Mutating a minibinder against nuclear receptor-binding factor 2

The target was nuclear receptor-binding factor 2 from Bacteroidales: MEVSLNRESDSLYVIRLNTDRPSHSTWKLPYPVYQFDYGDITGNGVPEIVVGVIKPTRFDPKPNKRLFIYRIADEAYIRPLWLGSRVAQPLEDFRIVREETPVRIRTMERERSGNFLIAEYIWRGFGLDFKRYLKREVEKREAVRILKH

The starting design was a 90-residue minibinder: QEKFEKKMDELIQFVESYSSNPGLSYSQFKFLNFLEQFDNYIEHDSPNTREDIKELIEAIRRQMSQYDEKIIEVFKKLIELMEEYIEELQ

The predicted pose of the binder on its target:
Amino acid sequence: MEVSLNRESDSLYVIRLNTDRPSHSTWKLPYPVYQFDYGDITGNGVPEIVVGVIKPTRFDPKPNKRLFIYRIADEAYIRPLWLGSRVAQPLEDFRIVREETPVRIRTMERERSGNFLIAEYIWRGFGLDFKRYLKREVEKREAVRILKH
Amino acid sequence: QEKFEKKMDELIQFVESYSSNPGLSYSQFKFLNFLEQFDNYIEHDSPNTREDIKELIEAIRRQMSQYDEKIIEVFKKLIELMEEYIEELQ
């Protein structure tokens, strides 16, 4: 089983679940995509799909960066798991820290000063819970270094 | 349909009126994320949307007792709205 993200047109990305079966599950994303990652966020042994999209929401009408999580159900179907739009501060980028247990979502977020912070979130029950700041008030180059570490 | 969306907007305004700064409380943060989840599920409207919304309701019910009393009240209103939406899909 393989998961891919493809740009099908200027205005459409598609998540595809490629299996040995004759039919394949897809999920259409009619938004710009800035990040694609995966990991076993819920700890159930099946990796989730994580996509960074740029879109407005009813509750935040600016086209800000969002973090969407999809699950693979019944070994065959892509379904939403967490289509949240909020982390502690405006989201800039993220990485899934798969080498840890529980798996962490590490974020790079913009501070009011124009500097950045790095935070980590975990899945607890249902939804993301803030776990810790790794660093606050660092310039972008340093923030990117910490995010990727 | 438009009455439903107005109720959604009222829930957001109600919760955000408790904080005029970016430092939302834990309970407010969780509520806004569940509300946005529901709205995004409706927007995508897949064949499994009814079951996905039922799962959200159950997740809220399992977690509600840990939140502030004021936020618990708005979670109850959100559940009522989610249940109304599911009923209208029938």

All structures and outcomes here were computed, and no binding was measured.

The first mutant was F29→K/K30→R/Q37→V, all in binder helix 2. F29 had rested on the target's R86 and V87, K30 had formed a salt bridge with its D129, and Q37 had touched its W82 and L83, hydrogen bonding to the L83 backbone. The mutant scored below the start and was dropped. K29 only grazed R86, R30 traded the salt bridge for a bond to the target's F126 backbone, and V37 kept the packing without the hydrogen bond. Losing those original polar contacts, or placing lysine beside arginine, may have hurt.

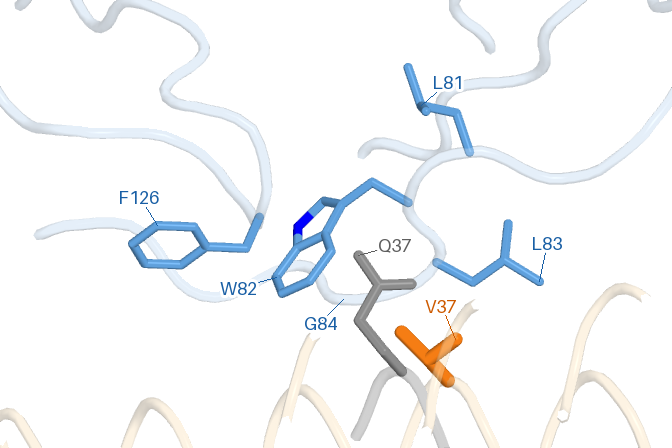
Q37→V near target W82 and L83, with the old side chain in gray, the new one in orange and target residues in blue. Throughout, dashed lines are the polar contacts of just the one model drawn; some don't hold up in repeat predictions, and the text doesn't count them.

I12→F/E36→D changed a helix 1 residue lying against target R58 and F59, and a helix 2 glutamate that touched target F59, S85 and R86. This mutant was expected to be a stronger binder and became the best design so far. F12 packed against F59, while D36 touched S85 and preserved a salt bridge to R86. Pairing aromatic rings may have helped, as may the shorter acid.

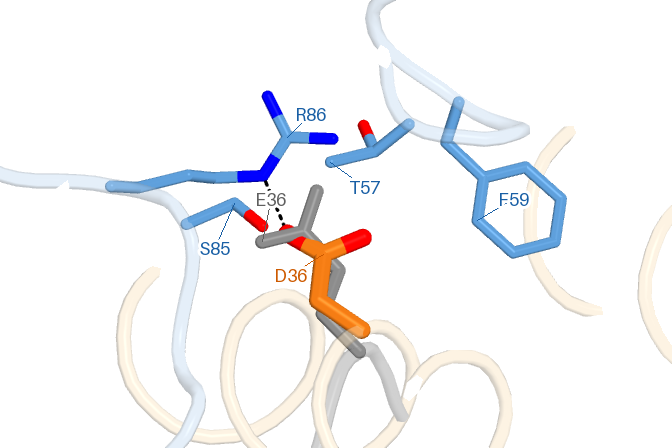
E36→D beside target F59, S85 and R86.

In Q13→E/D52→N, the helix 1 glutamine had no lasting target contact, while D52 in helix 3 had a salt bridge to target R79 and touched P80. The pair was predicted to be harmful and was discarded. E13 stayed unengaged, and N52 kept both partners but held R79 by a hydrogen bond. Removing the charge opposite that arginine was the likelier cause.

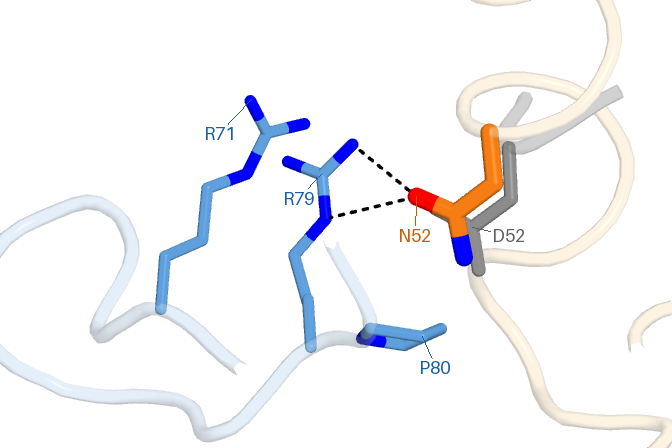
D52→N with target R71, R79 and P80.

Next came N33→S/E51→Q. N33 in helix 2 had nestled among target W82, G84 and R86, bonding to the backbone of S85 and R86, whereas E51 in helix 3 hardly reached target R79. The mutant scored below the best design so far. Q51 remained peripheral and S33 retained only W82, suggesting that serine was too short to fill the site.

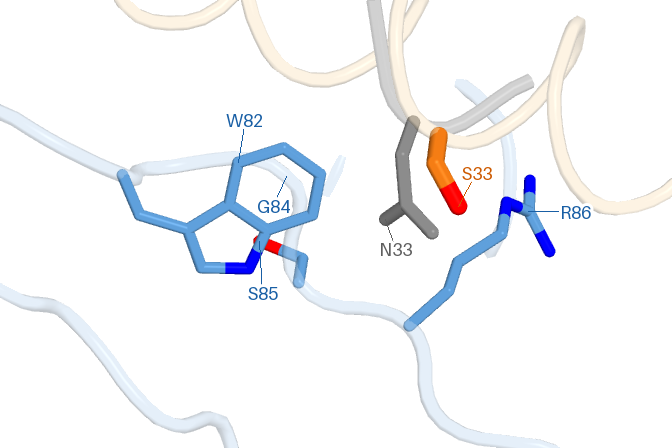
N33→S among target W82, G84, S85 and R86.

N33→D/F34→L altered the same asparagine and its neighbor, which had leaned on target F126. A much weaker binder was expected, and neither mutation was kept. D33 preserved the backbone bonds, while L34 touched target W82 instead of F126. Enclosing a charge or losing the aromatic pairing could each have been costly.

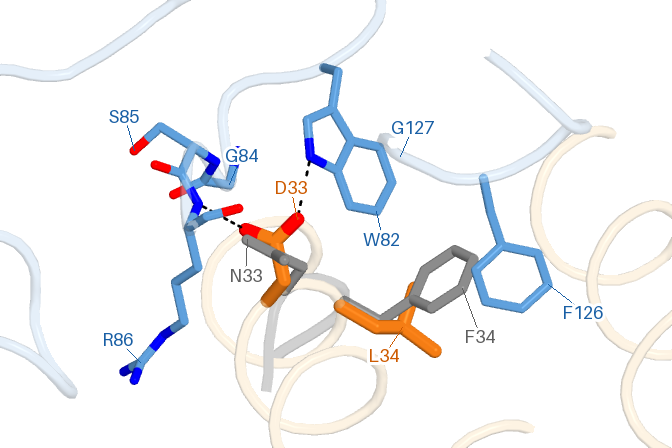
N33→D/F34→L near target W82, S85, R86 and F126.

E5→Y/F29→L/N40→Q involved a helix 1 salt bridge to target R58, the ring on target R86 and V87, and a helix 2 amide bonded to target K55 and the L83 backbone. The combination was predicted to be helpful and was carried forward. Y5 lay against R58, L29 against R86, and Q40 against L83 while still bonding to K55. The binder's Q37 also gained bonds to the backbone of target L81 and G84. Helix 2 may have settled in better, though no single mutation could take the credit.

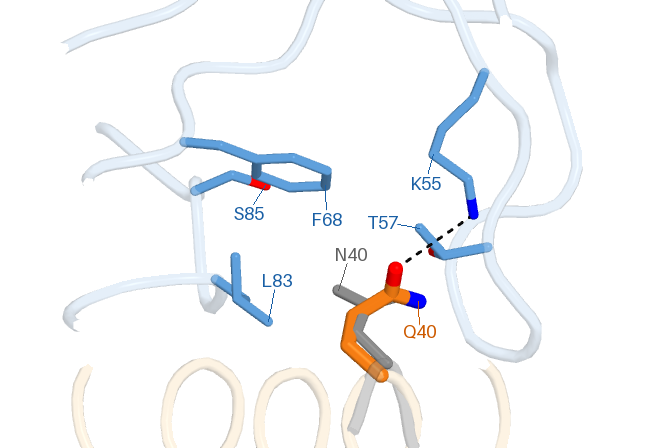
N40→Q beside target K55, F68 and L83.

Before D39→E/S46→D/L56→M, helix 2's D39 touched target F59, the loop residue S46 skimmed target W27, and helix 3's L56 met target F126. This mutant scored below the best design so far. E39 added contact with target R58 and D46 paired with target R79, but M56 left F126 and the binder's E55 lost its own bridge to R79. The new acid may simply have competed for an arginine already in use.

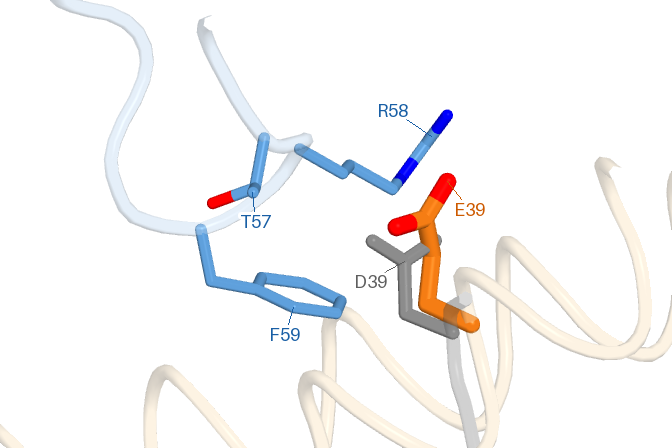
D39→E with target T57, R58 and F59.

Q37→N/D52→N shortened the glutamine bonded to the backbone of target L81, L83 and G84, and neutralized the partner of target R79. It was predicted to be very harmful and was rejected. The binder shifted on the target, with N37 reaching target K55 and F68 and N52 merely resting on R79. Both mutants containing N52 had now fared poorly, hinting that the aspartate helped anchor helix 3.

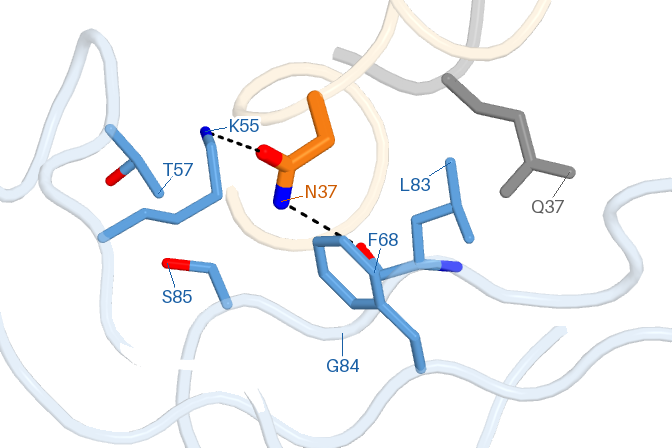
Q37→N near target K55, F68 and L83, with the old binder laid onto the new pose.

L32→A/D36→L/Q63→F replaced a helix 2 leucine and aspartate that both engaged target R86, plus a helix 3 glutamine bonded to the target's F126 backbone. The result was expected to be a weaker binder and was set aside. A32 still touched R86, L36 exchanged the salt bridge for packing on target F59 and G84, and F63 found no stable partner. The added nonpolar contact apparently did not repay the lost polar ones.

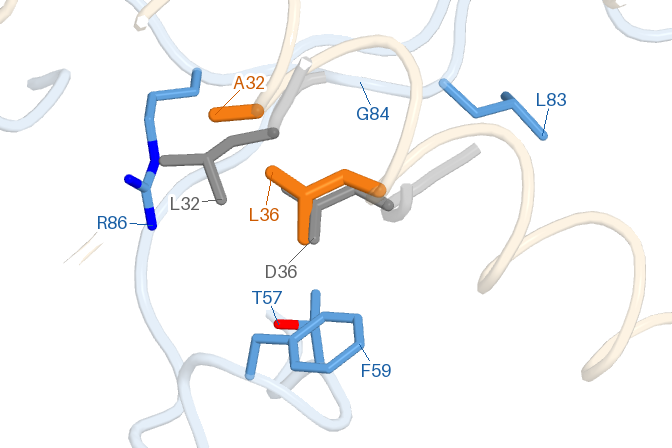
L32→A/D36→L around target F59, G84 and R86.

D36→N/Y41→W changed that same aspartate and a helix 2 tyrosine lying across target P80 and L83. It scored far below the best design so far. N36 touched target S85 with no bridge to R86, W41 kept only P80, and the binder's L32 and N33 stopped packing against R86. The acid may have held that arginine in place, although tryptophan's bulk could also have disturbed the fit.

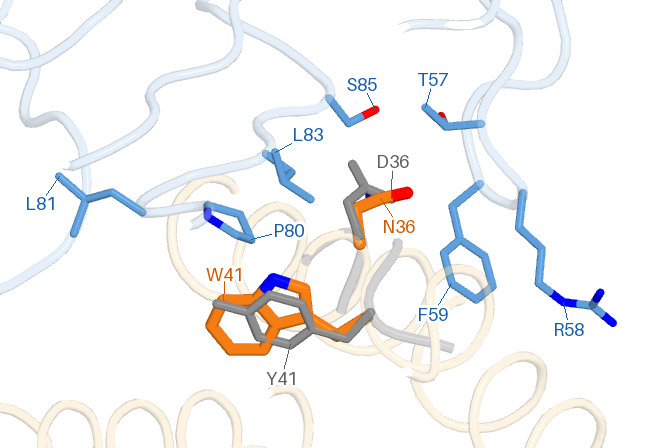
D36→N/Y41→W with target F59, P80, L83 and S85.

In L32→I/N33→Y/Q40→E, the old residues at 32 and 33 had both contacted target R86, and Q40 had bonded to target K55. The prediction was for a much weaker binder, so none was retained. E40 made a salt bridge with K55, but I32 scarcely reached the target, Y33 held only target W82, and the binder's D36 lost R86. Tyrosine was probably too large for the asparagine's niche.

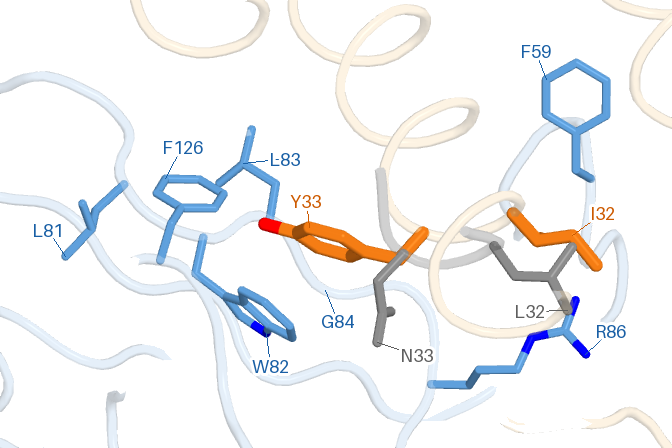
L32→I/N33→Y near target F59, W82, G84 and R86.

Q37→N/L56→S shortened the glutamine lying along target L81 to G84 and replaced the leucine on target F126. This mutant scored above the best design so far and took its place. N37 kept target W82 and the bond to the L83 backbone, while S56 only brushed F126. Elsewhere, binder F34 gained target W82, binder Q40 reached target F68, and binder Y41 bonded to the target's L81 backbone. Smaller side chains may have let their neighbors close in. Given its earlier showing alongside N52, the value of N37 seemed to depend on its company.

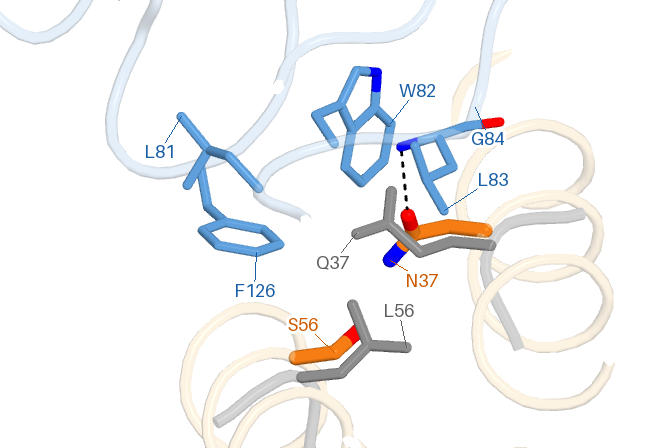
Q37→N/L56→S beside target W82, L83 and F126.

Y26→L/S46→L swapped out a helix 2 tyrosine hydrogen bonded to target D129 and the loop serine against target W27. The change was predicted to be very harmful and was not kept. L46 touched target W27 and P80, but L26 had no steady partner, and helix 1 rearranged its contacts. Losing the tyrosine's anchor or enlarging the loop residue may have unseated the binder.

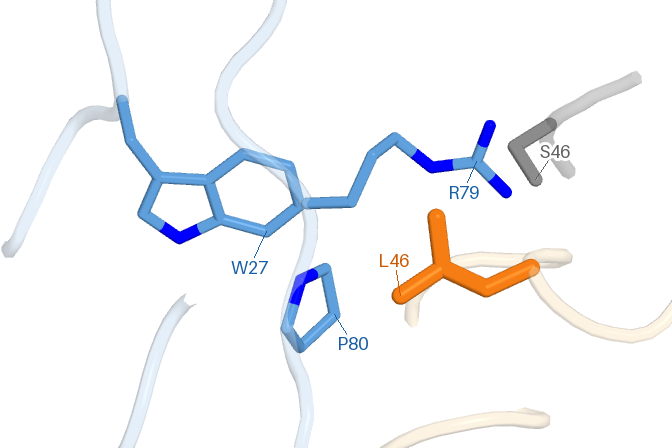
S46→L near target W27, R79 and P80, with the old binder laid onto the new pose.

N33→G/F34→L revisited the asparagine bonded to the target's S85 and R86 backbone and the ring touching its W82 and F126. The mutant scored below the best design so far. L34 kept both aromatic partners, whereas G33 made only glancing contacts. The missing amide was a plausible cause, along with glycine's tendency to destabilize helices.

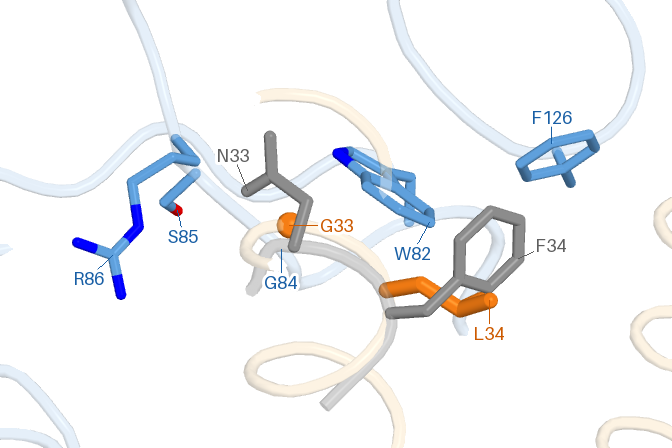
N33→G/F34→L among target W82, G84, R86 and F126.

In E2→P/D9→K/E43→Q, E2 had no regular target contact, but D9 in helix 1 had paired with target R58, and E43 in helix 2 with target K55. A weaker binder was expected, and the mutant was dropped. P2 stayed clear, K9 just grazed target F59, and Q43 just grazed R58. Both salt bridges were gone, suggesting that this positive patch preferred acidic partners.

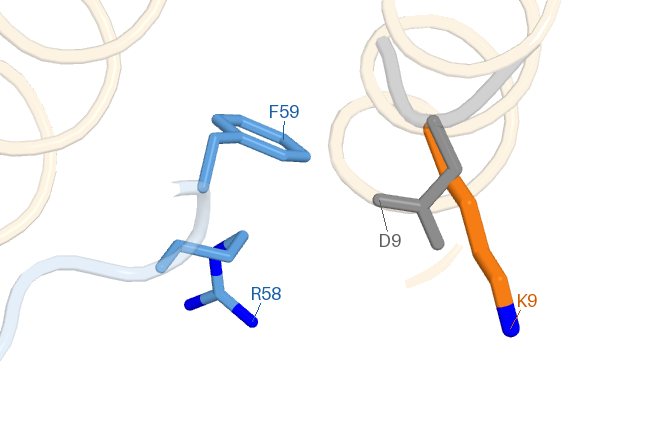
D9→K beside target R58 and F59.

Q40→E/K76→R changed the glutamine touching target K55, F68 and L83, along with a helix 4 lysine outside the interface. It was predicted to be harmless but no improvement, so the best design so far stood. E40 turned the hydrogen bond with K55 into a salt bridge and kept its packing, while R76 remained uninvolved. The cost of stripping water from the acid may have offset the attraction.

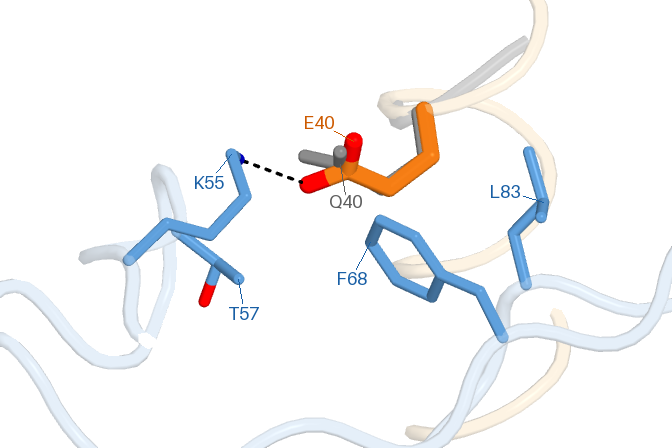
Q40→E with target K55, F68 and L83.

K30→P/N37→T/E55→R altered the lysine paired with target D129, the asparagine on target W82 and L83, and a helix 3 glutamate that paired with target R71 and touched F126. It scored far below the best design so far. P30 touched F126, T37 kept the L83 backbone bond but lost W82, and R55 placed a positive charge beside R71. The binder's Y26 also let go of D129. Charge repulsion and a proline distorting helix 2 were both likely contributors.

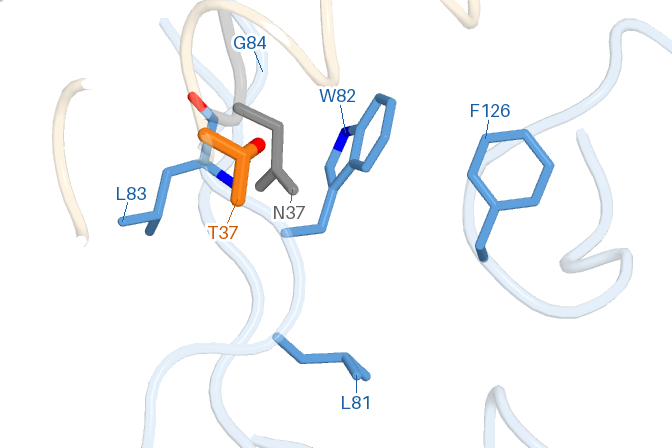
N37→T near target W82, L83 and G84.

The best design overall carried E5→Y/I12→F/F29→L/E36→D/Q37→N/N40→Q/L56→S. It scored far above the start, with a confidently predicted interface.

Its sequence was: QEKFYKKMDELFQFVESYSSNPGLSYSQLKFLNFLDNFDQYIEHDSPNTREDIKESIEAIRRQMSQYDEKIIEVFKKLIELMEEYIEELQ

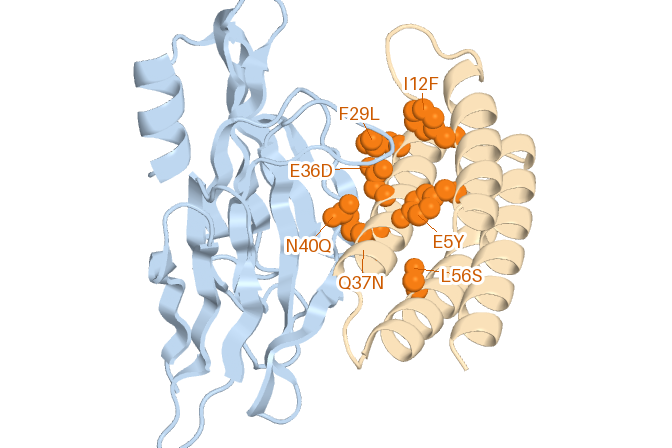
The final complex, with the target in pale blue, the binder in pale orange and side chains that differ from the start as orange spheres.

The predictions favored a binder whose helix 2 laid compact amides, N33 and N37, against the target's backbone from L83 to R86. Around them, they favored aromatic side chains: F12 on target F59, F34 on target W82 and F126, Y41 on target P80 and L83, and Y26 joining K30 at target D129. Acids suited the target's positive residues, with binder D9 facing R58, D36 facing R86, E43 facing K55, and D52 and E55 facing the R71 and R79 patch. Binder position 40 accepted glutamine or glutamate.

Because mutations always came in groups, these preferences remained inferences. The predictions went against every mutant that replaced binder N33, removed the charge at 36 or 52, reversed it at 9 or 55, or put glycine or proline into helix 2.